Mutational analysis of a minibinder against a Bacillus YppE family protein

The site on this Bacillus YppE family protein posed a problem of mixed chemistry. Phenylalanines in loops lay beside a helical surface where small nonpolar residues were interspersed with lysines and glutamates, so a binder had to cover greasy patches without stranding charges. All structures were computed, and the changes in binding described here were predicted rather than measured.

Target sequence: MKYKELARSTELLQQYNQELGSIYDRVKQKGEPEDFFTIVKPFADKVKDEIELWEPLVLKWINQEKPKYFYKQQVENLKENITTVSVQAFFPKTGAKRFKELVRSNQYNLDSILKRINM

Starting binder, 89 residues: MDEKIYKRLKEALDNMKPLEFIEIAFDYRSDDDEELVEILKNVIKNSKPLSKKQAEVIEFAIYLLEEFIEAKGGKFSKKIKAELELKKN

The two are predicted to dock like this:
């Protein structure tokens, strides 16, 4: 498999994105934020580190395969959106509609990458 | 300088409310304002010496602002980083 590292990293980001959706539901329900130093920052750092591994892999894939309708700008948007939800999930005051739209958008874009790699 | 935002950030940092600090900075940055950079410089300056935890909160907030500003082609995140780094003795 030519893009095995990209596939693994994309799947891990997909897992983190789904976890962030679940975290938000719990944080919103209890009405209190999680502890920054033991919960929020460690999770956000984990997401950041994976994005840093993932970004060059996906850009290389785009350059080599030139997939239809998946461009460099979408990588930048996805990176920003995943980073945003990785912190916003922990704030009870985060608006649910906008947050869930970002999580769903991230899911769609990460899934699109996985489907294209398997072709 | 927006004294209201400065005061809210300073109080959040002084009272060790990291998520409030980040939320205030993140909400204000939606205006993509050099004023936020100036406000953060003053919060840092007037909070020295920073505790290790205070520095971690500020560094994390700067990281988030950098990611947003870089996505829009901004360059001013280097000013904030330089201010924080100059005080790590």
């Amino acid at each position: 498999m030519k893009y095995k590292e990209l596939a693994r990293s994309t799947e891990l980001l997909q897992q983190y994105n789904q976890e962030l959706g679940s975290i938000y539901d719990r944080v919103k329900q209890k009405g209190e934020p999680e502890d920054f130093f033991t919960i929020v920052k460690p999770f956000a750092d984990k997401v950041k580190d994976e994005i840093e591994l993932w970004e060059p892999l996906v850009l290389k894939w785009i350059n080599q395969e030139k997939p239809k309708y998946f461009y460099k700008q979408q990588v930048e948007n996805l990176k920003e959106n995943i980073t945003t939800v990785s912190v916003q999930a922990f704030f009870p005051k985060t608006g649910a509609k906008r947050f869930k739209e970002l999580v769903r958008s991230n899911q769609y874009n990460l899934d699109s990458i996985l489907k294209r790699i398997n072709m | 300088m927006d004294e209201k935002i400065y005061k809210r950030l300073k109080e959040a940092l002084d009272n060790m409310k990291p998520l409030e600090f980040i939320e205030i900075a993140f909400d204000y940055r939606s205006d993509d304002d050099e004023e936020l950079v100036e406000i953060l410089k003053n919060v840092i300056k007037n909070s020295k010496p920073l505790s290790k935890k205070q520095a971690e909160v500020i560094e994390f907030a700067i990281y988030l602002l950098e990611e947003f500003i870089e996505a829009k082609g901004g360059k001013f995140s280097k000013k904030i980083k330089a201010e924080l780094e100059l005080k790590k003795n």

Binder helix 2 and the preceding loop met target F36, F37 and F91, while binder helix 4 ran from target F37 past A44 and V87 to E80. Mutated positions always refer to the binder. Each variant was built on, and compared with, the baseline, meaning the best design up to that point.

Introducing E to L at position 23, E to L at 56 and F to M at 68 gave a predicted decline in binding. The glutamates had only grazed the target, at F91 and K93 and at F37 respectively, while binder F68 had rested against target E80. No reliable complex emerged, leaving the cause unresolved.

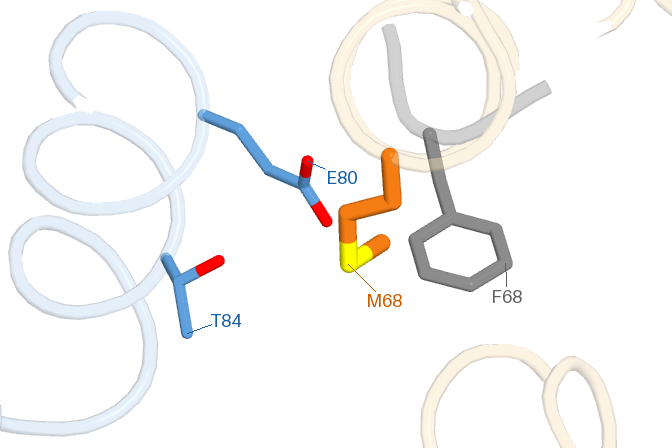
F to M at position 68 near target E80 and T84, with the old side chain gray, the new one orange and target residues blue. Throughout, dashed lines are the polar contacts of just the one model drawn; the text counts only contacts that most of the models share.

With M to L at position 16, E to Y at 23 and A to N at 71, the binder likely ranked far below the baseline. Binder M16 had leaned on target F37, whereas the other two positions were marginal contacts. The variant could not be placed confidently, and no single mutation could be blamed.

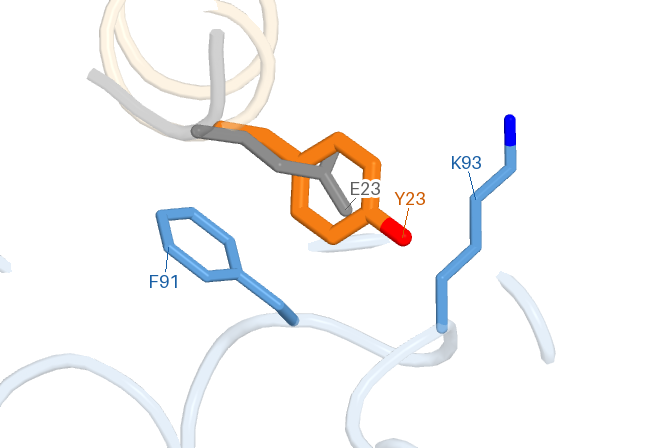
E to Y at position 23 beside target F91 and K93.

Predicted affinity following F to L at position 26, E to P at 56 and F to K at 60 was much lower. Binder F60 had sat centrally against target F36, K41, A44 and V87. No dependable pose remained, but a charge on that largely nonpolar patch and a proline within helix 4 were both plausible liabilities.

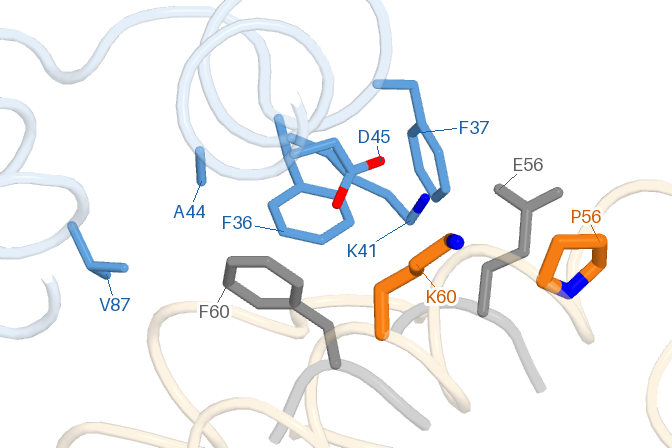
F to K at position 60 and E to P at 56, overlaid on the earlier pose, with target F36, F37, K41, A44 and V87.

With P to A at position 18 and F to L at 60 in place, modelled binding was much weaker, and the pose became uncertain. Binder P18 had lain against target F36 and F37. Leucine kept position 60 nonpolar, hinting that ring size or shape mattered, although the proline change confounded that reading.

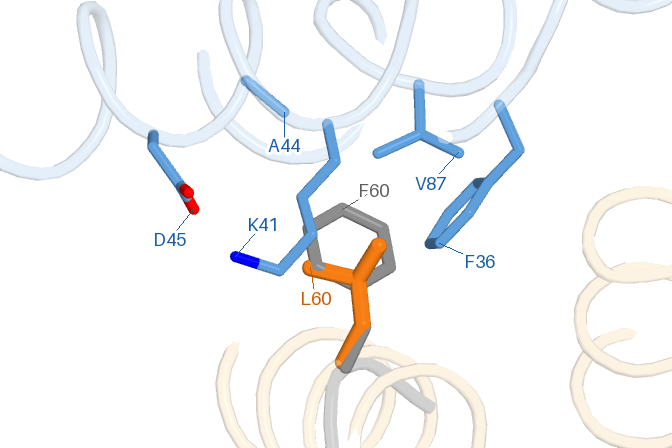
F to L at position 60, overlaid on the earlier pose, with target F36, K41, A44 and V87.

Introducing E to D at position 67 gave essentially no shift in predicted binding. The shorter acid exchanged contact with target T83 for a salt bridge to K79, and binder F26 reached target T84. Exposed ion pairs often gain little over hydration, which may explain the tie.

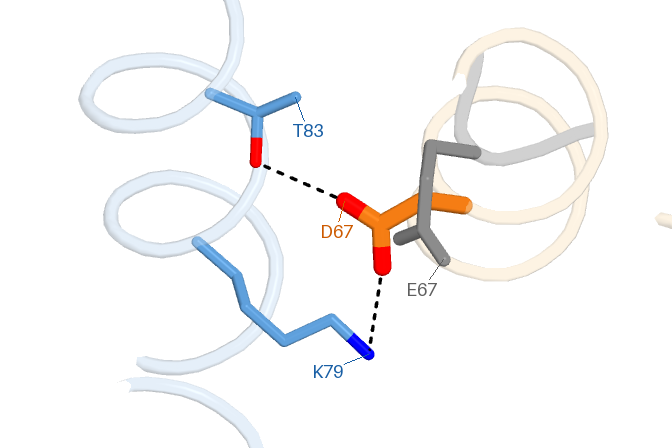
E to D at position 67 with target K79 and T83.

With L to A at position 64, the binder likely ranked alongside the baseline. Leucine had pressed against target V87, whereas alanine only brushed it and T83. Binder F26 gained target T84 and Q88, possibly compensating, while binder E67 approached the like-charged target E76.

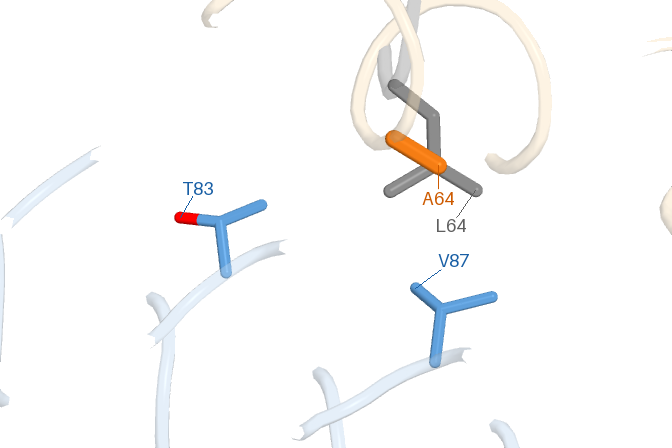
L to A at position 64 with target T83 and V87.

Computed affinity following L to F at position 19 and Y to M at 63 was about unchanged. Binder F19 retained target P33, F36 and F91 but lost V40, and methionine loosened the tyrosine's contact with target K48 and T83. Binder F60 picked up target V40 and F91, so packing seemed merely redistributed.

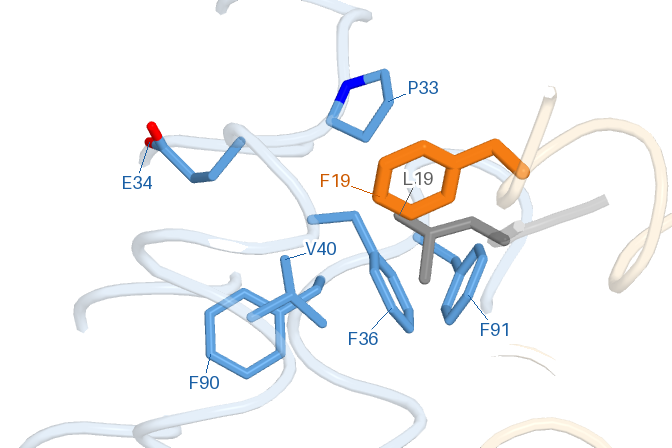
L to F at position 19 among target P33, F36, V40 and F91.

With K to I at position 53 and Y to D at 63 in place, predicted binding was much weaker. Binder K53 had lain against target F37, and binder Y63 against target K48 and T83. Any hypothetical pairing of aspartate with K48 could not be assessed, as no credible complex formed.

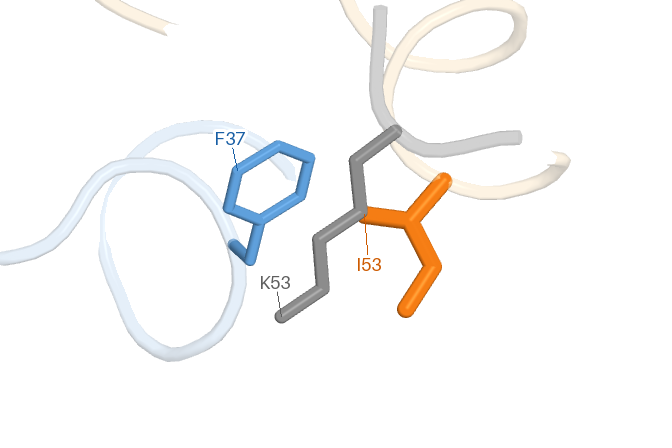
K to I at position 53, overlaid on the earlier pose, with target F37.

Introducing K to L at position 53 and A to R at 71 gave a steep predicted decline in binding. Arginine replaced an alanine that had skimmed target E80, and leucine replaced the lysine on target F37. Despite these apparently complementary pairings, the pose was unreliable.

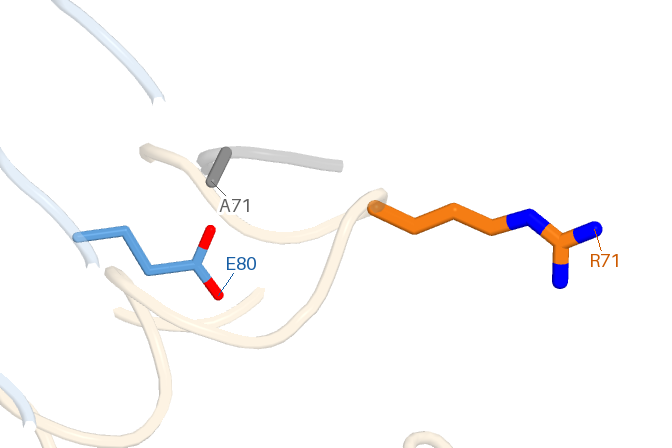
A to R at position 71, overlaid on the earlier pose, with target E80.

With K to I at position 53 alone, the binder likely ranked far below the baseline, again without a trustworthy pose. This mutation therefore sufficed for a large loss. Lysine can lay its flexible chain along an aromatic ring while keeping its charge in water, and perhaps neither branched replacement could do likewise at target F37.

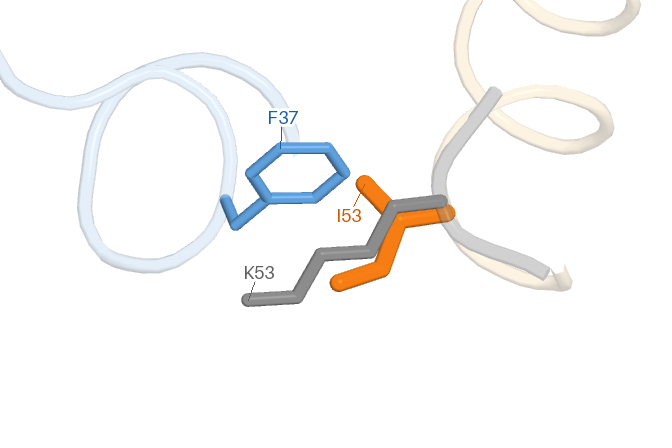
K to I at position 53 as a single mutation, overlaid on the earlier pose, with target F37.

Predicted affinity following P to I at position 18 and V to L at 57 was much lower. Both original residues had nestled against target F36 and F37. Larger side chains may have crowded those rings, although no reliable structure was available to confirm this.

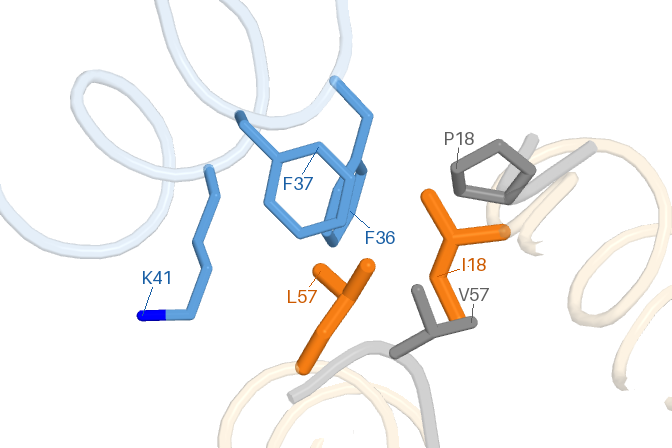
P to I at position 18 and V to L at 57, overlaid on the earlier pose, with target F36, F37 and K41.

With E to M at position 67 in place, modelled binding was stronger, and this variant became the baseline. Glutamate had touched target T83, whereas methionine lay against K79. Binder F26 gained target V87, Q88 and F91, while binder F60 lost target K41. Since aspartate's salt bridge had brought no benefit, nonpolar contact with the lysine's hydrocarbon stem apparently suited this site better.

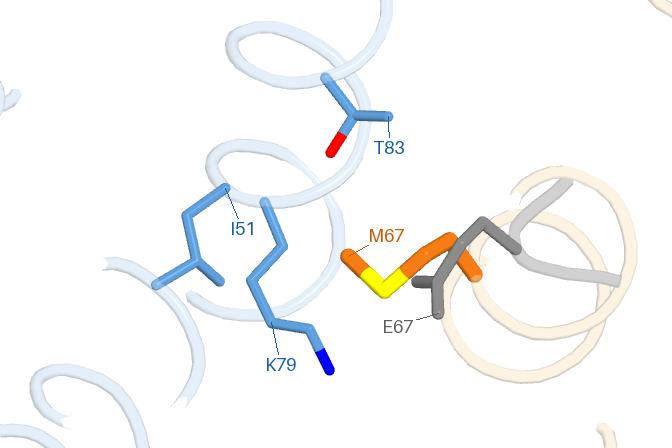
E to M at position 67 with target I51, K79 and T83.

Introducing V to I at position 57 gave a predicted decline in binding. Isoleucine kept target F37 but lost F36, binder I22 and F26 left target F91, and binder F26 also left target Q88. One added carbon had seemingly wedged the surfaces apart.

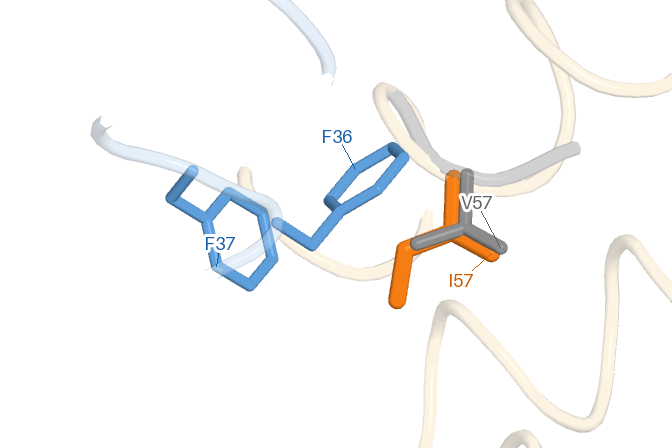
V to I at position 57 with target F36 and F37.

With M to A at position 16, F to I at 26 and V to L at 57, the binder likely ranked far below the baseline. Binder F26 had spanned target T84, V87, Q88 and F91. The pose was indeterminate, but the result agreed with the earlier losses on enlarging position 57.

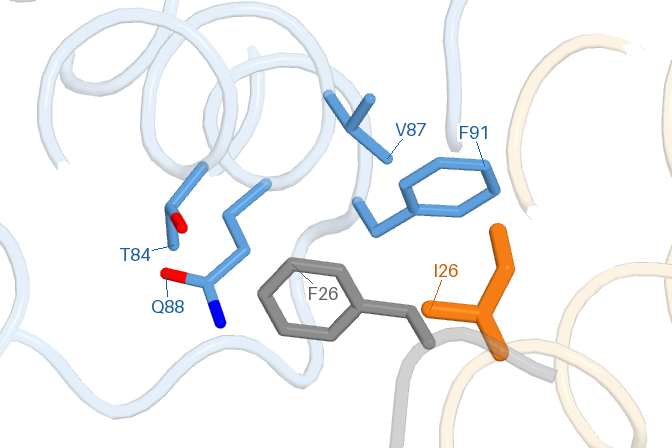
F to I at position 26 with target T84, V87, Q88 and F91.

Computed affinity following E to Q at position 23, Y to F at 63 and A to K at 71 was lower. Glutamine kept target F91, but binder F63 lost target T83. Binder K71 gave up alanine's contact with target E80 and its backbone hydrogen bond to Q73. Binder F26 also left target F91, and the return of binder F60 to target K41 evidently did not compensate.

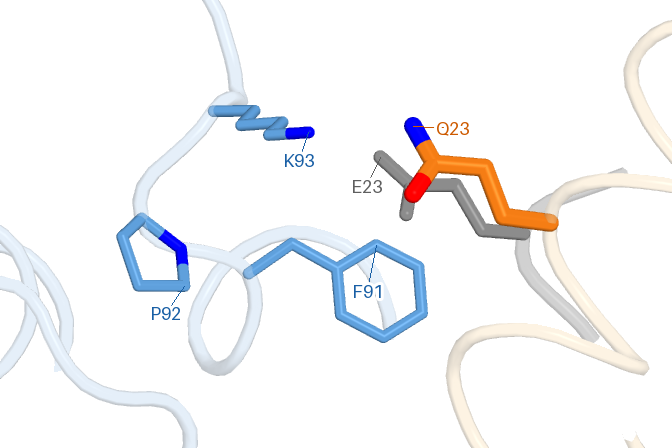
E to Q at position 23 with target F91, P92 and K93.

With K to M at position 10, L to S at 19 and F to M at 26 in place, predicted binding was stronger, and all three were carried forward. Position 10 stayed clear of the target. Serine traded leucine's packing on target P33, V40 and F91 for hydrogen bonding to the backbone of E34 and F36. Binder M26 kept target T84, V87 and Q88 but not F91, and binder R29 formed a salt bridge with target E80. Satisfying the loop's exposed backbone plausibly helped, although no mutation was tested alone.

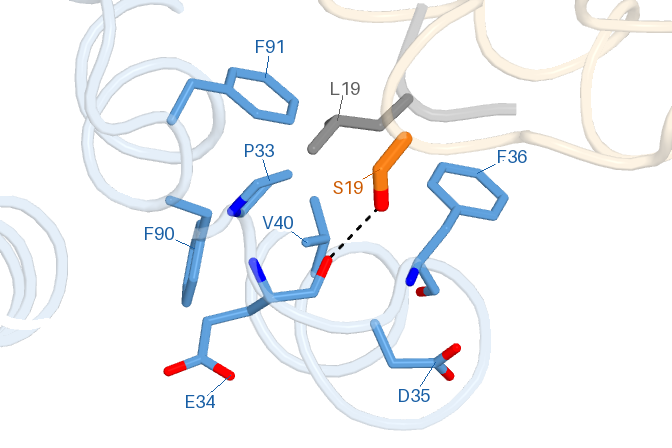
L to S at position 19 with target P33, E34, D35, F36 and F91.

Introducing M to V at position 16 and P to G at 18 gave a predicted improvement in binding, and this variant became the baseline. Valine retained target F37, while glycine only skimmed F36 and F37. Binder S19 replaced binder I22 against target F91. Reduced bulk may have let the helix settle differently, but the contacts did not clearly explain the gain.

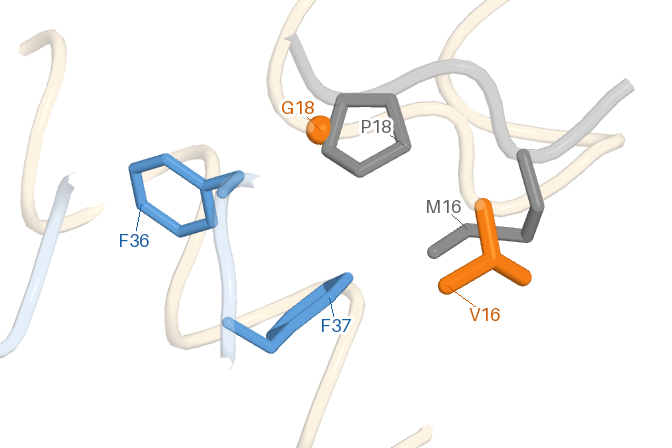
P to G at position 18 and M to V at 16 with target F36 and F37.

With D to K at position 33, A to E at 71 and K to R at 75, the binder likely ranked below the baseline. Positions 33 and 75 made no lasting target contact before or after. Glutamate lost alanine's contact with target E80, perhaps through size or repulsion, although binder I22 and F60 regained target F91 and K41, respectively.

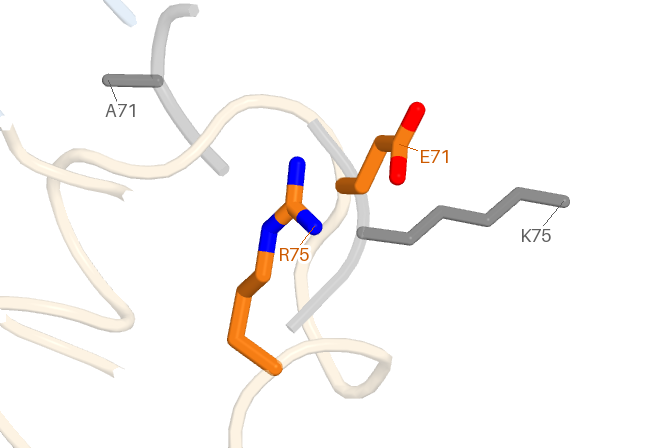
A to E at position 71 and K to R at 75, with the old binder overlaid on the new pose and no target residue near enough to draw.

Predicted affinity following I to V at position 22, E to N at 23 and F to L at 60 was much lower, with no dependable pose. Binder I22 had contacted target F36, and binder E23 target F91. Every replacement of binder F60 had accompanied a large loss, though always alongside other mutations.

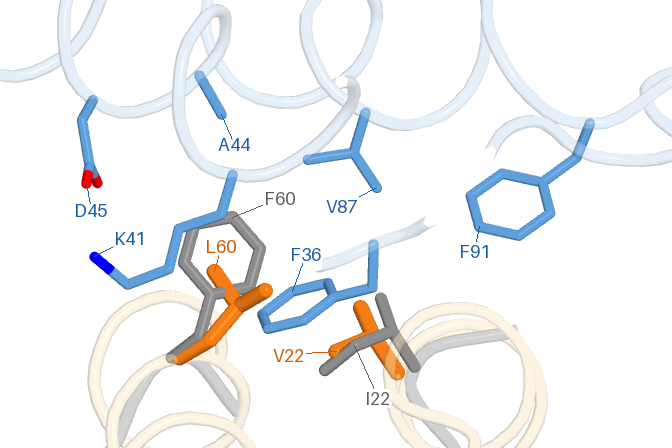
F to L at position 60 and I to V at 22, overlaid on the earlier pose, with target F36, A44, V87 and F91.

The best design overall thus carried M10, V16, G18, S19, M26 and M67. It had a confidently modelled interface and was predicted to bind far better than the starting binder.

Final sequence: MDEKIYKRLMEALDNVKGSEFIEIAMDYRSDDDEELVEILKNVIKNSKPLSKKQAEVIEFAIYLLEMFIEAKGGKFSKKIKAELELKKN

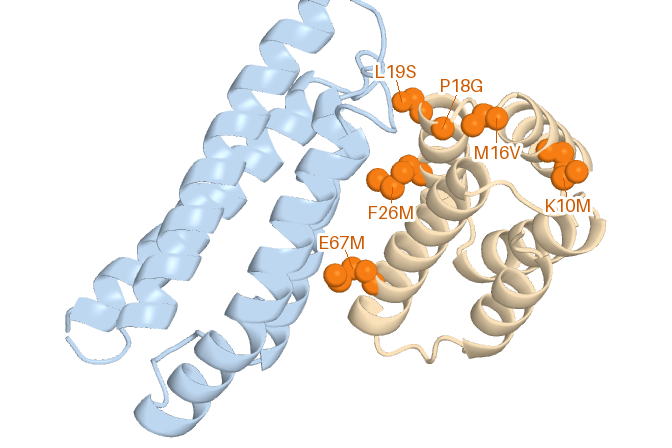
The final complex, with the target pale blue, the binder pale orange and side chains differing from the start shown as orange spheres.

The predictions favored a close fit around target F36 and F37, supplied by binder V16, I22, K53 and V57, and an aromatic ring at position 60 over target F36, A44 and V87. They favored methionine over an acid at position 67, against target K79 and T83. Less certainly, because the mutations came in groups, they favored glycine at 18, serine at 19 for the target's loop backbone, methionine at 26 against target V87, and alanine at 71 beside target E80. Position 64 tolerated a smaller residue. The changes to avoid were branched hydrophobes at 53, extra bulk at 57 and, tentatively, loss of the ring at 60 or larger polar residues at 71.